# Side-chain swaps in a minibinder against a DUF3892 protein

The starting design was a 76-residue minibinder that laid its fifth strand alongside a strand of its target, a DUF3892 domain-containing protein from Undibacterium.

Target sequence: MALFFIEAVRFDDSGQRIAKVRWGKSKGGQVMPPAMVDDPQEADVQAVLDTIANGDEVLPKFNSENGIILGEKVVGIQYEDGVHGLSTASNGDPGHRLSDLPSF

Starting binder sequence: LLENLGFDLLYPSYYEDNIEEATVLYKGREFEIAIMYDEDEKVYNIMVRLGGIQHFFSASDNLREKIAKALDVLLQ

Folding the sequences together gives this model.
């Protein structure tokens, strides 16, 4: 089981669904500060969904002047039209959802 | 460390492997806090957690104020 961080998202043309992410694999070990193995890479939503399905964990990572915030885990969802997407597990935490990450 | 800074611990803190862990009541919410010490037993990093959200930051001279600010960030 590995850990990945998403640092940015890109929305589709509607502005309502995440189409791409900028993400990377965590270095692991003791978490101080949370860091990635390599520079973040662009990926399609399906790559993230495949990673979650493989048993890996994905977290939104917010970088700020006051430190690093890791949000709740990223999960797969399915829209009414059957298209698969990404969301954050919790509804009760505005400001640290996947959609609150910087856009690219 | 947290009691000396004036925080309200719900349970006695736990210390192992240069990490002090505690549960703190702050503004009506329960937070998990981990204090990380270096080889010289100085605080160098802190993690505060509310539910599934974790906030990591480095130690500074105004540690109580920095911890309180980090807890406030998680409350918004």
């Amino acid at each position: 089981m590995a850990l990945f961080f998403i640092e940015a998202v890109r929305f589709d043309d509607s502005g309502q669904r995440i189409a791409k992410v900028r993400w990377g694999k965590s270095k692991g070990g003791q978490v101080m500060p949370p860091a990635m193995v390599d520079d973040p890479q662009e990926a399609d939503v399906q790559a993230v969904l495949d990673t979650i399905a493989n048993g890996d964990e994905v977290l939104p990572k917010f970088n700020s002047e006051n430190g690093i915030i890791l949000g709740e885990k990223v999960v797969g969802i399915q829209y009414e039209d059957g298209v698969h997407g990404l969301s954050t597990a919790s509804n009760g935490d505005p400001g640290h959802r996947l959609s609150d990450l910087p856009s690219f | 460390l947290l009691e000396n800074l004036g925080f309200d611990l719900l349970y006695p803190s736990y210390y192992e492997d240069n990490i002090e862990e505690a549960t703190v009541l702050y503004k009506g919410r329960e937070f998990e806090i981990a204090i990380m010490y270096d080889e010289d037993e100085k605080v160098y990093n802190i993690m505060v957690r509310l539910g599934g959200i974790q906030h990591f930051f480095s130690a500074s001279d105004n540690l109580r104020e920095k911890i309180a600010k980090a807890l406030d960030v998680l409350l918004q």

The binder's Gln54 and Phe56 made backbone hydrogen bonds to the target's Leu70 and Ile68, respectively. Between them, His55 lay against the target's Ile69, while Phe56 and Met36 met a target loop at Met32. All structures and effects on binding here were computed, not measured. Each mutant was built from, and compared with, the best design so far, the incumbent.

## 1. Methionine 36 to arginine

Met36, in the binder's third strand, rested against the target's Met32. With arginine there, the predicted strength of binding grew, and the mutant became the incumbent. Arg36 only grazed the target's Gln30 and Met32, while the binder's Gln54 gained contact with target Leu70. These small changes did not clearly explain the gain.

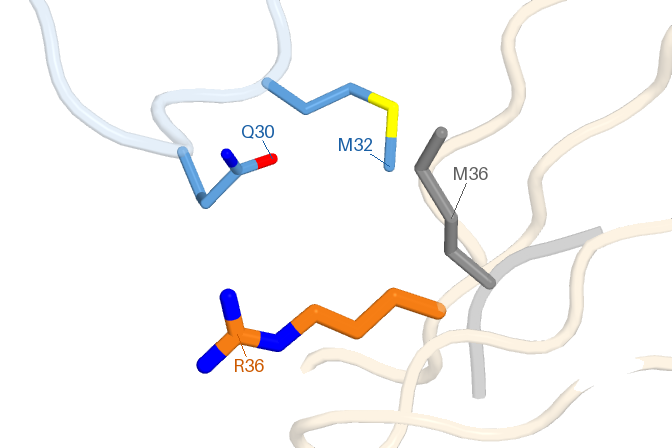
Methionine 36 to arginine near target Gln30 and Met32, with the old side chain gray, the new one orange and target residues blue. Throughout, dashed lines are the polar contacts of just the one model drawn; the text counts only contacts that most of the models share.

## 2. Histidine 55 to serine and phenylalanine 56 to leucine

His55 touched the target's Ile69 and hydrogen-bonded to its Asn66 backbone, while Phe56 met Met32, Pro34 and Leu70. The double mutant was expected to bind less avidly and was dropped. Ser55 lost the hydrogen bond and scarcely reached the target, and Leu56 kept the strand pairing but lost Pro34. Either smaller side chain may have left the interface underfilled.

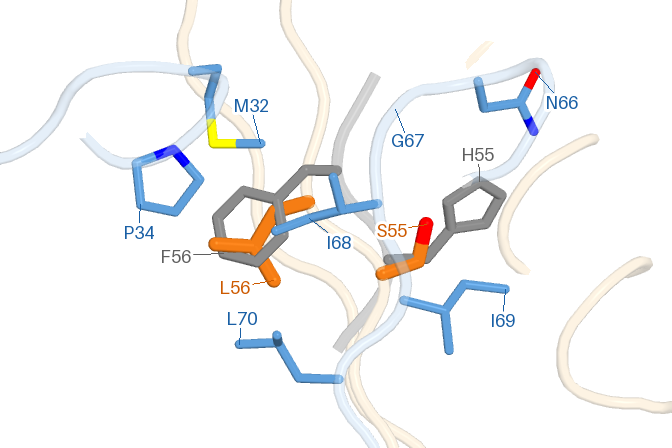
The swaps to Ser55 and Leu56, with target Met32, Pro34 and Asn66 through Leu70.

## 3. Asparagine 45 to glutamine

Asn45, in the fourth strand, touched the target's Met32 and hydrogen-bonded to its backbone. Following the swap, predicted binding was essentially unaltered, and the incumbent stayed. The longer Gln45 reached target Pro33 but gave up the hydrogen bond. The binder's Arg36 now bonded to the Met32 backbone and Ala34 touched that residue, so gains and losses may have balanced.

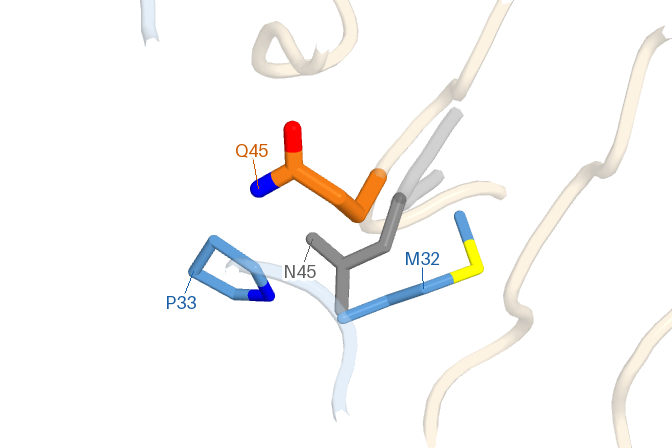
Asparagine 45 to glutamine beside target Met32 and Pro33.

## 4. Isoleucine 19 to tyrosine

Ile19, in the second strand, just brushed the target's Gln30. Tyrosine yielded a binder modelled as equivalent to the incumbent, and was not kept. The ring merely skimmed target Val31, apparently burying too little to matter.

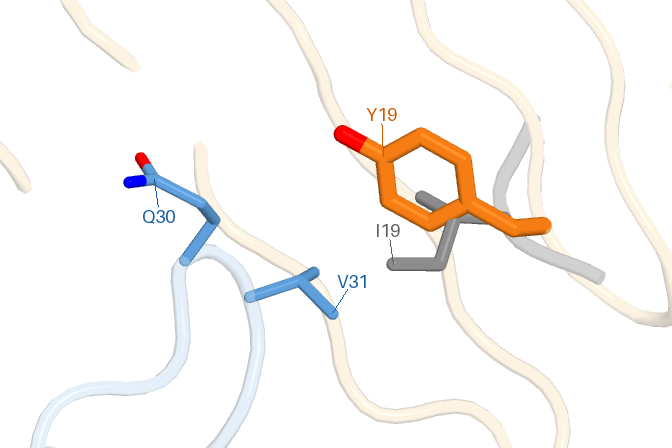
Isoleucine 19 to tyrosine near target Gln30 and Val31.

## 5. Glutamine 54 to asparagine and phenylalanine 56 to methionine

Gln54 lay against the target's Leu70, and Phe56 against Met32, Pro34 and Leu70. The two swaps loosened the predicted grip and were discarded. The backbone pairing survived and Met56 retained the ring's partners, but Asn54 no longer nestled against Leu70. The binder's His55 also moved its hydrogen bond from target Asn66 to Ser64. A shorter reach at 54 or the loss of a rigid ring at 56 could have been responsible.

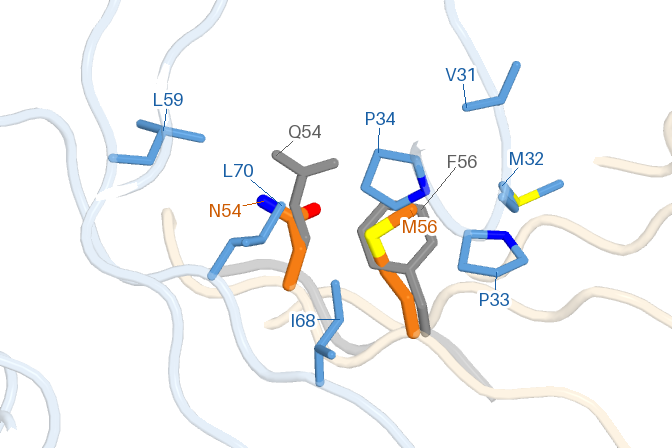
The swaps to Asn54 and Met56, with target Val31 through Pro34, Leu59, Ile68 and Leu70.

## 6. Isoleucine 46 to threonine

Ile46, in the fourth strand, had no lasting contact with the target. The mutant's predicted binding was judged equivalent, and the incumbent stood. Thr46 made only glancing contact with target Val31. The binder's Phe56 gained Val31 as Gln54 lost side-chain contact with Leu70, perhaps an even trade.

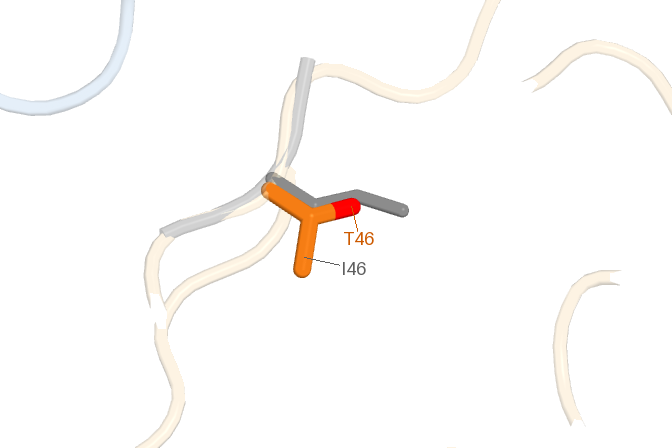
Isoleucine 46 to threonine, with no target residue near enough to draw.

## 7. Histidine 55 to leucine

His55, in the pairing strand, sat against the target's Ile69 and hydrogen-bonded to its Asn66 backbone. For the leucine variant, the computed strength of binding grew markedly, making it the new incumbent. Leu55 covered target Gly67 and Ile69. Elsewhere, the binder's Val73 reached Asn66, and Asn45 and Phe56 reached Val31, though Gln54 eased off Leu70. Glycine leaves room on a strand's face and isoleucine offers a greasy partner, so nonpolar bulk probably suited this patch better than a polar ring, even at the cost of a hydrogen bond.

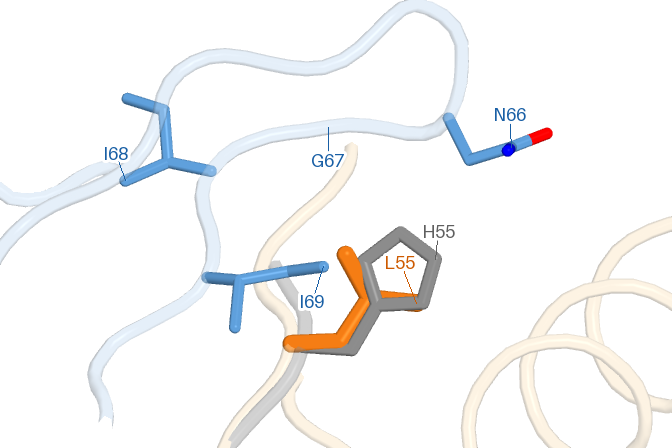
Histidine 55 to leucine against target Asn66 through Ile69.

## 8. Aspartate 38 to asparagine

Asp38, in the third strand, lay just within reach of the target's Met32. The mutant was expected to bind much as the incumbent did, and was set aside. Asn38 made the same faint contact, suggesting that the negative charge mattered little here.

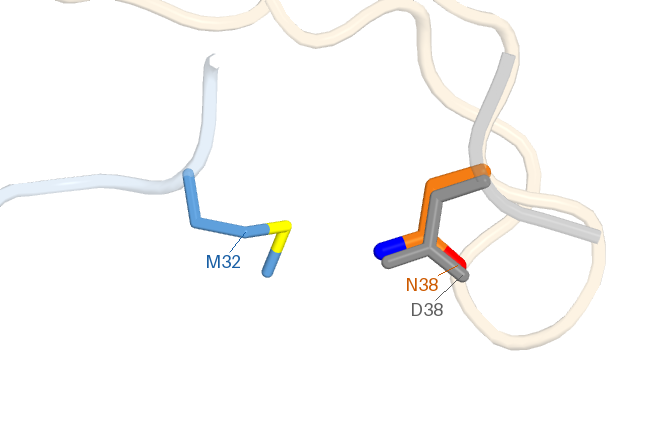
Aspartate 38 to asparagine near target Met32.

## 9. Methionine 47 to histidine and leucine 55 to threonine

Met47, in the fourth strand, grazed the target's Val31, while Leu55 covered Gly67 and Ile69. Following these swaps, predicted binding was sharply reduced, and both were rejected. The binder could not be placed reliably, leaving no contacts to interpret. Threonine may have been too short and polar for its patch, but the histidine could equally have done the damage.

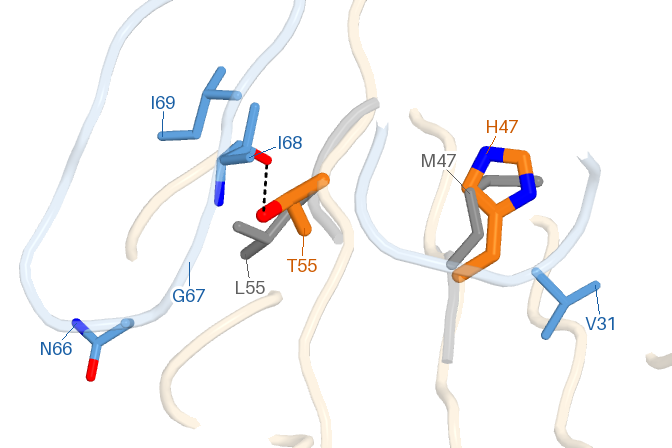
The swaps to His47 and Thr55, with target Val31 and Asn66 through Ile69.

## 10. Aspartate 40 to glutamate and isoleucine 53 to valine

Asp40 sat in a loop without steady target contact, and Ile53, in the fifth strand, touched the target's Asp93. The pair yielded a binder predicted to match the incumbent, and was not adopted. Glu40 stayed clear of the target, while Val53 met its His96 instead of Asp93. Both swaps preserved the side chain's chemical character, which probably limited their effect.

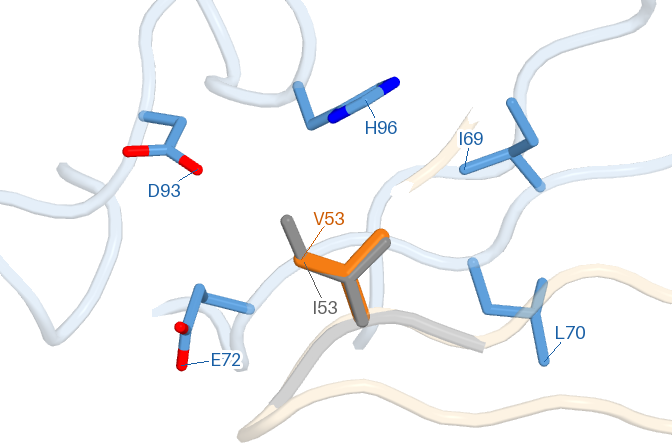
Isoleucine 53 to valine among target Ile69, Leu70, Glu72, Asp93 and His96.

## 11. Isoleucine 53 to valine

Ile53, next to the target's Asp93, was now swapped alone. The modelled grip was kept as it was, and so was the incumbent. Val53 again met target His96, suggesting that either branched side chain served at this edge.

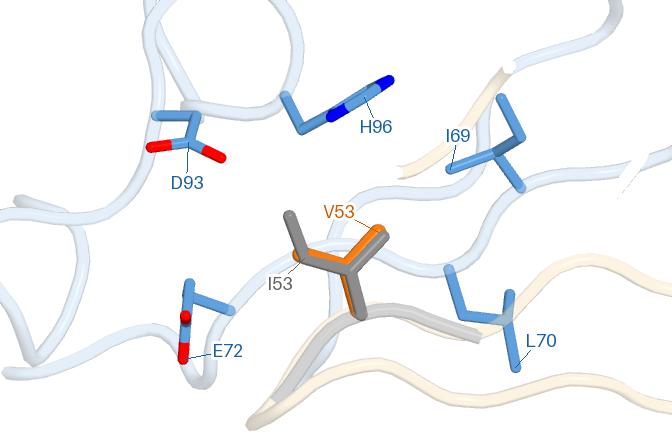
The single swap of isoleucine 53 to valine, with target Ile69, Leu70, Glu72, Asp93 and His96.

## 12. Asparagine 45 to glutamine and leucine 71 to methionine

In this incumbent, Asn45 touched the target's Val31, and Leu71, in the helix, had no steady target contact. The mutant's predicted binding was judged better, and both swaps were carried forward.

Gln45 met target Met32 and Pro33, while Met71 stayed off the interface. The binder's Ala34 gained Met32, Arg36 hydrogen-bonded to that residue's backbone, and Gln54 regained Leu70, although Phe56 lost Val31. Yet Gln45 had made similar loop contacts in mutant 3 without benefit. It may have needed Leu55 in place, or Met71 may have acted through the binder's fold, so neither swap could take sole credit.

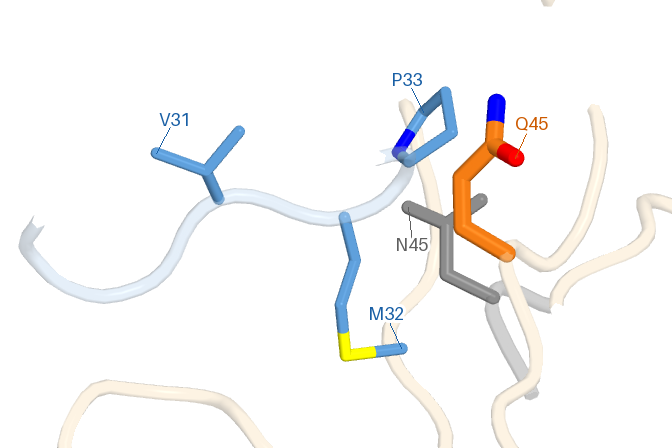
Asparagine 45 to glutamine beside target Val31, Met32 and Pro33.

## 13. Phenylalanine 56 to isoleucine

Phe56 bridged the target's loop, at Met32 and Pro34, and its strand, at Leu70. With isoleucine, the predicted strength of binding shrank greatly, so phenylalanine stayed. Ile56 kept the same partners, but the binder's Ile19 lost target Gln30, and Ala34 and Arg36 lost their contact and hydrogen bond with Met32. The broad ring may have seated the loop in a way that smaller side chains could not, consistent with the poorer mutants containing leucine or methionine here.

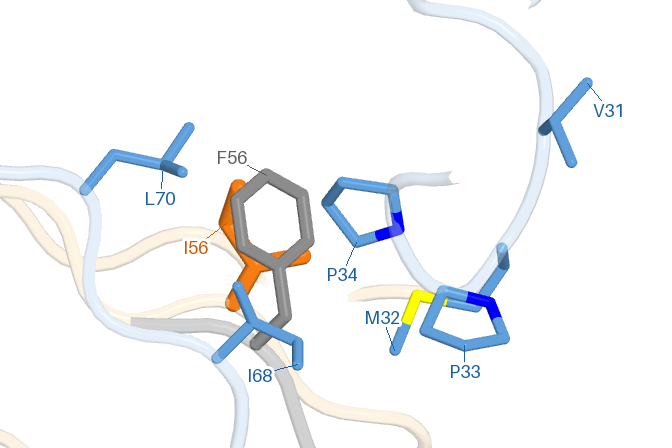
Phenylalanine 56 to isoleucine, with target Val31 through Pro34, Ile68 and Leu70.

## 14. Glutamine 54 to arginine

Gln54 met the target's Leu70 through both backbone and side chain. The mutant was expected to bind far less avidly and was discarded. Arg54 kept only the backbone bond. The binder gained contacts with target His96 and Asn66, but its Ile19, Ala34 and Arg36 lost the same loop interactions as in mutant 13. Since Asn54 had also missed Leu70, glutamine's intermediate length and neutral tip may have fitted best.

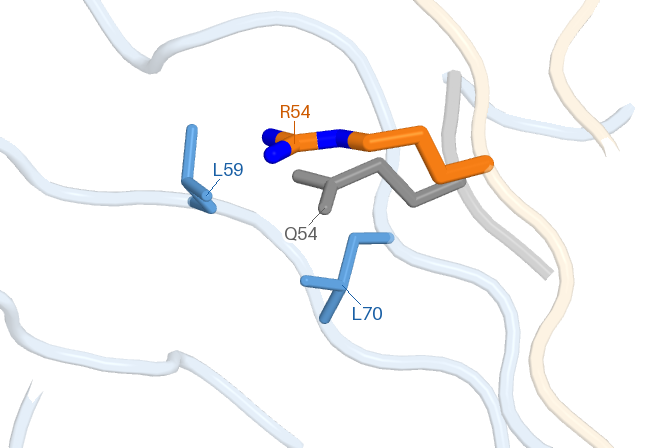
Glutamine 54 to arginine near target Leu59 and Leu70.

## 15. Valine 73 to proline

Val73, in the helix, leaned against the target's Asn66. Following the swap, computed binding was severely reduced, and valine was retained. No trustworthy bound arrangement emerged. Proline lacks the backbone NH that a helix uses for hydrogen bonding, so it may have distorted this part of the binder.

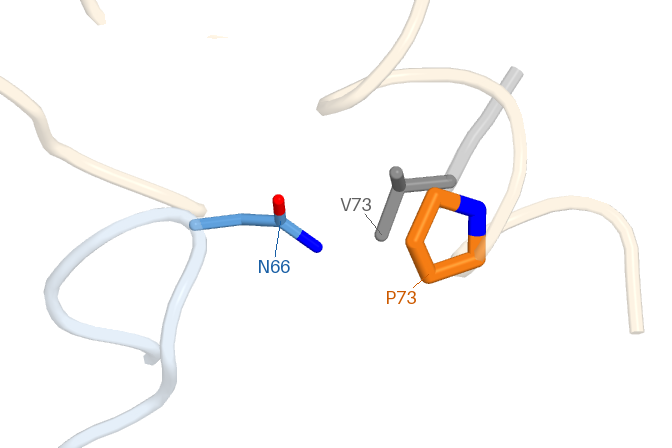
Valine 73 to proline beside target Asn66.

## 16. Alanine 34 to isoleucine

Ala34, in the third strand, touched the target's Met32. Isoleucine yielded a much looser predicted binder and was rejected. Despite its size, Ile34 made no steady target contact. The binder's Ile19 also lost Gln30, and Arg36 lost its hydrogen bond to Met32. The added bulk probably crowded out the target's loop.

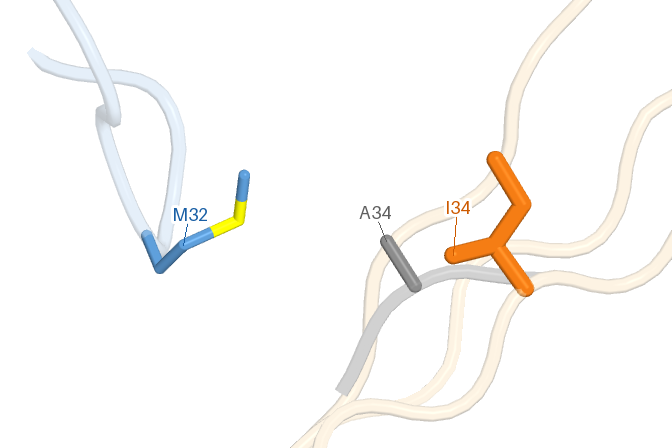
Alanine 34 to isoleucine near target Met32.

## The resulting design

The best design overall was mutant 12, carrying Arg36, Gln45, Leu55 and Met71. Its interface was modelled with confidence, and it was predicted to bind far better than the starting design.

Final binder sequence: LLENLGFDLLYPSYYEDNIEEATVLYKGREFEIAIRYDEDEKVYQIMVRLGGIQLFFSASDNLREKIAKAMDVLLQ

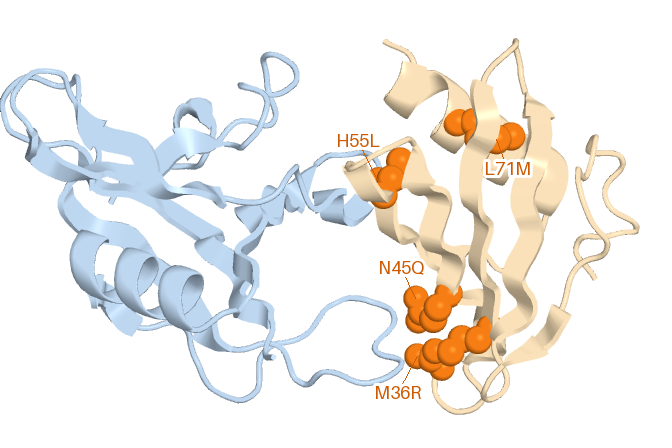
The final complex, with the target pale blue, the binder pale orange and side chains differing from the start as orange spheres.

## What the target wants

The predictions favored a binder strand paired through positions 54 and 56 with the target's Leu70 and Ile68. Its preferred side chains were a neutral glutamine at 54, a nonpolar leucine at 55 over target Gly67 and Ile69, and an aromatic ring at 56 between target Met32, Pro34 and Leu70.

Around the target's Met32, they favored a small residue at binder position 34 and an arginine at 36 able to reach the loop's backbone. Gln45 adjoined this site, though its benefit appeared only in combination. Valine at 73 provided a helical contact with target Asn66, while positions 19, 38, 40, 46 and 53 tolerated the swaps tried.

The predictions argued against bulk at 34, arginine at 54, a smaller side chain at 56 and proline at 73. Short polar residues at 55 also appeared unfavorable, although they were tested only alongside other swaps.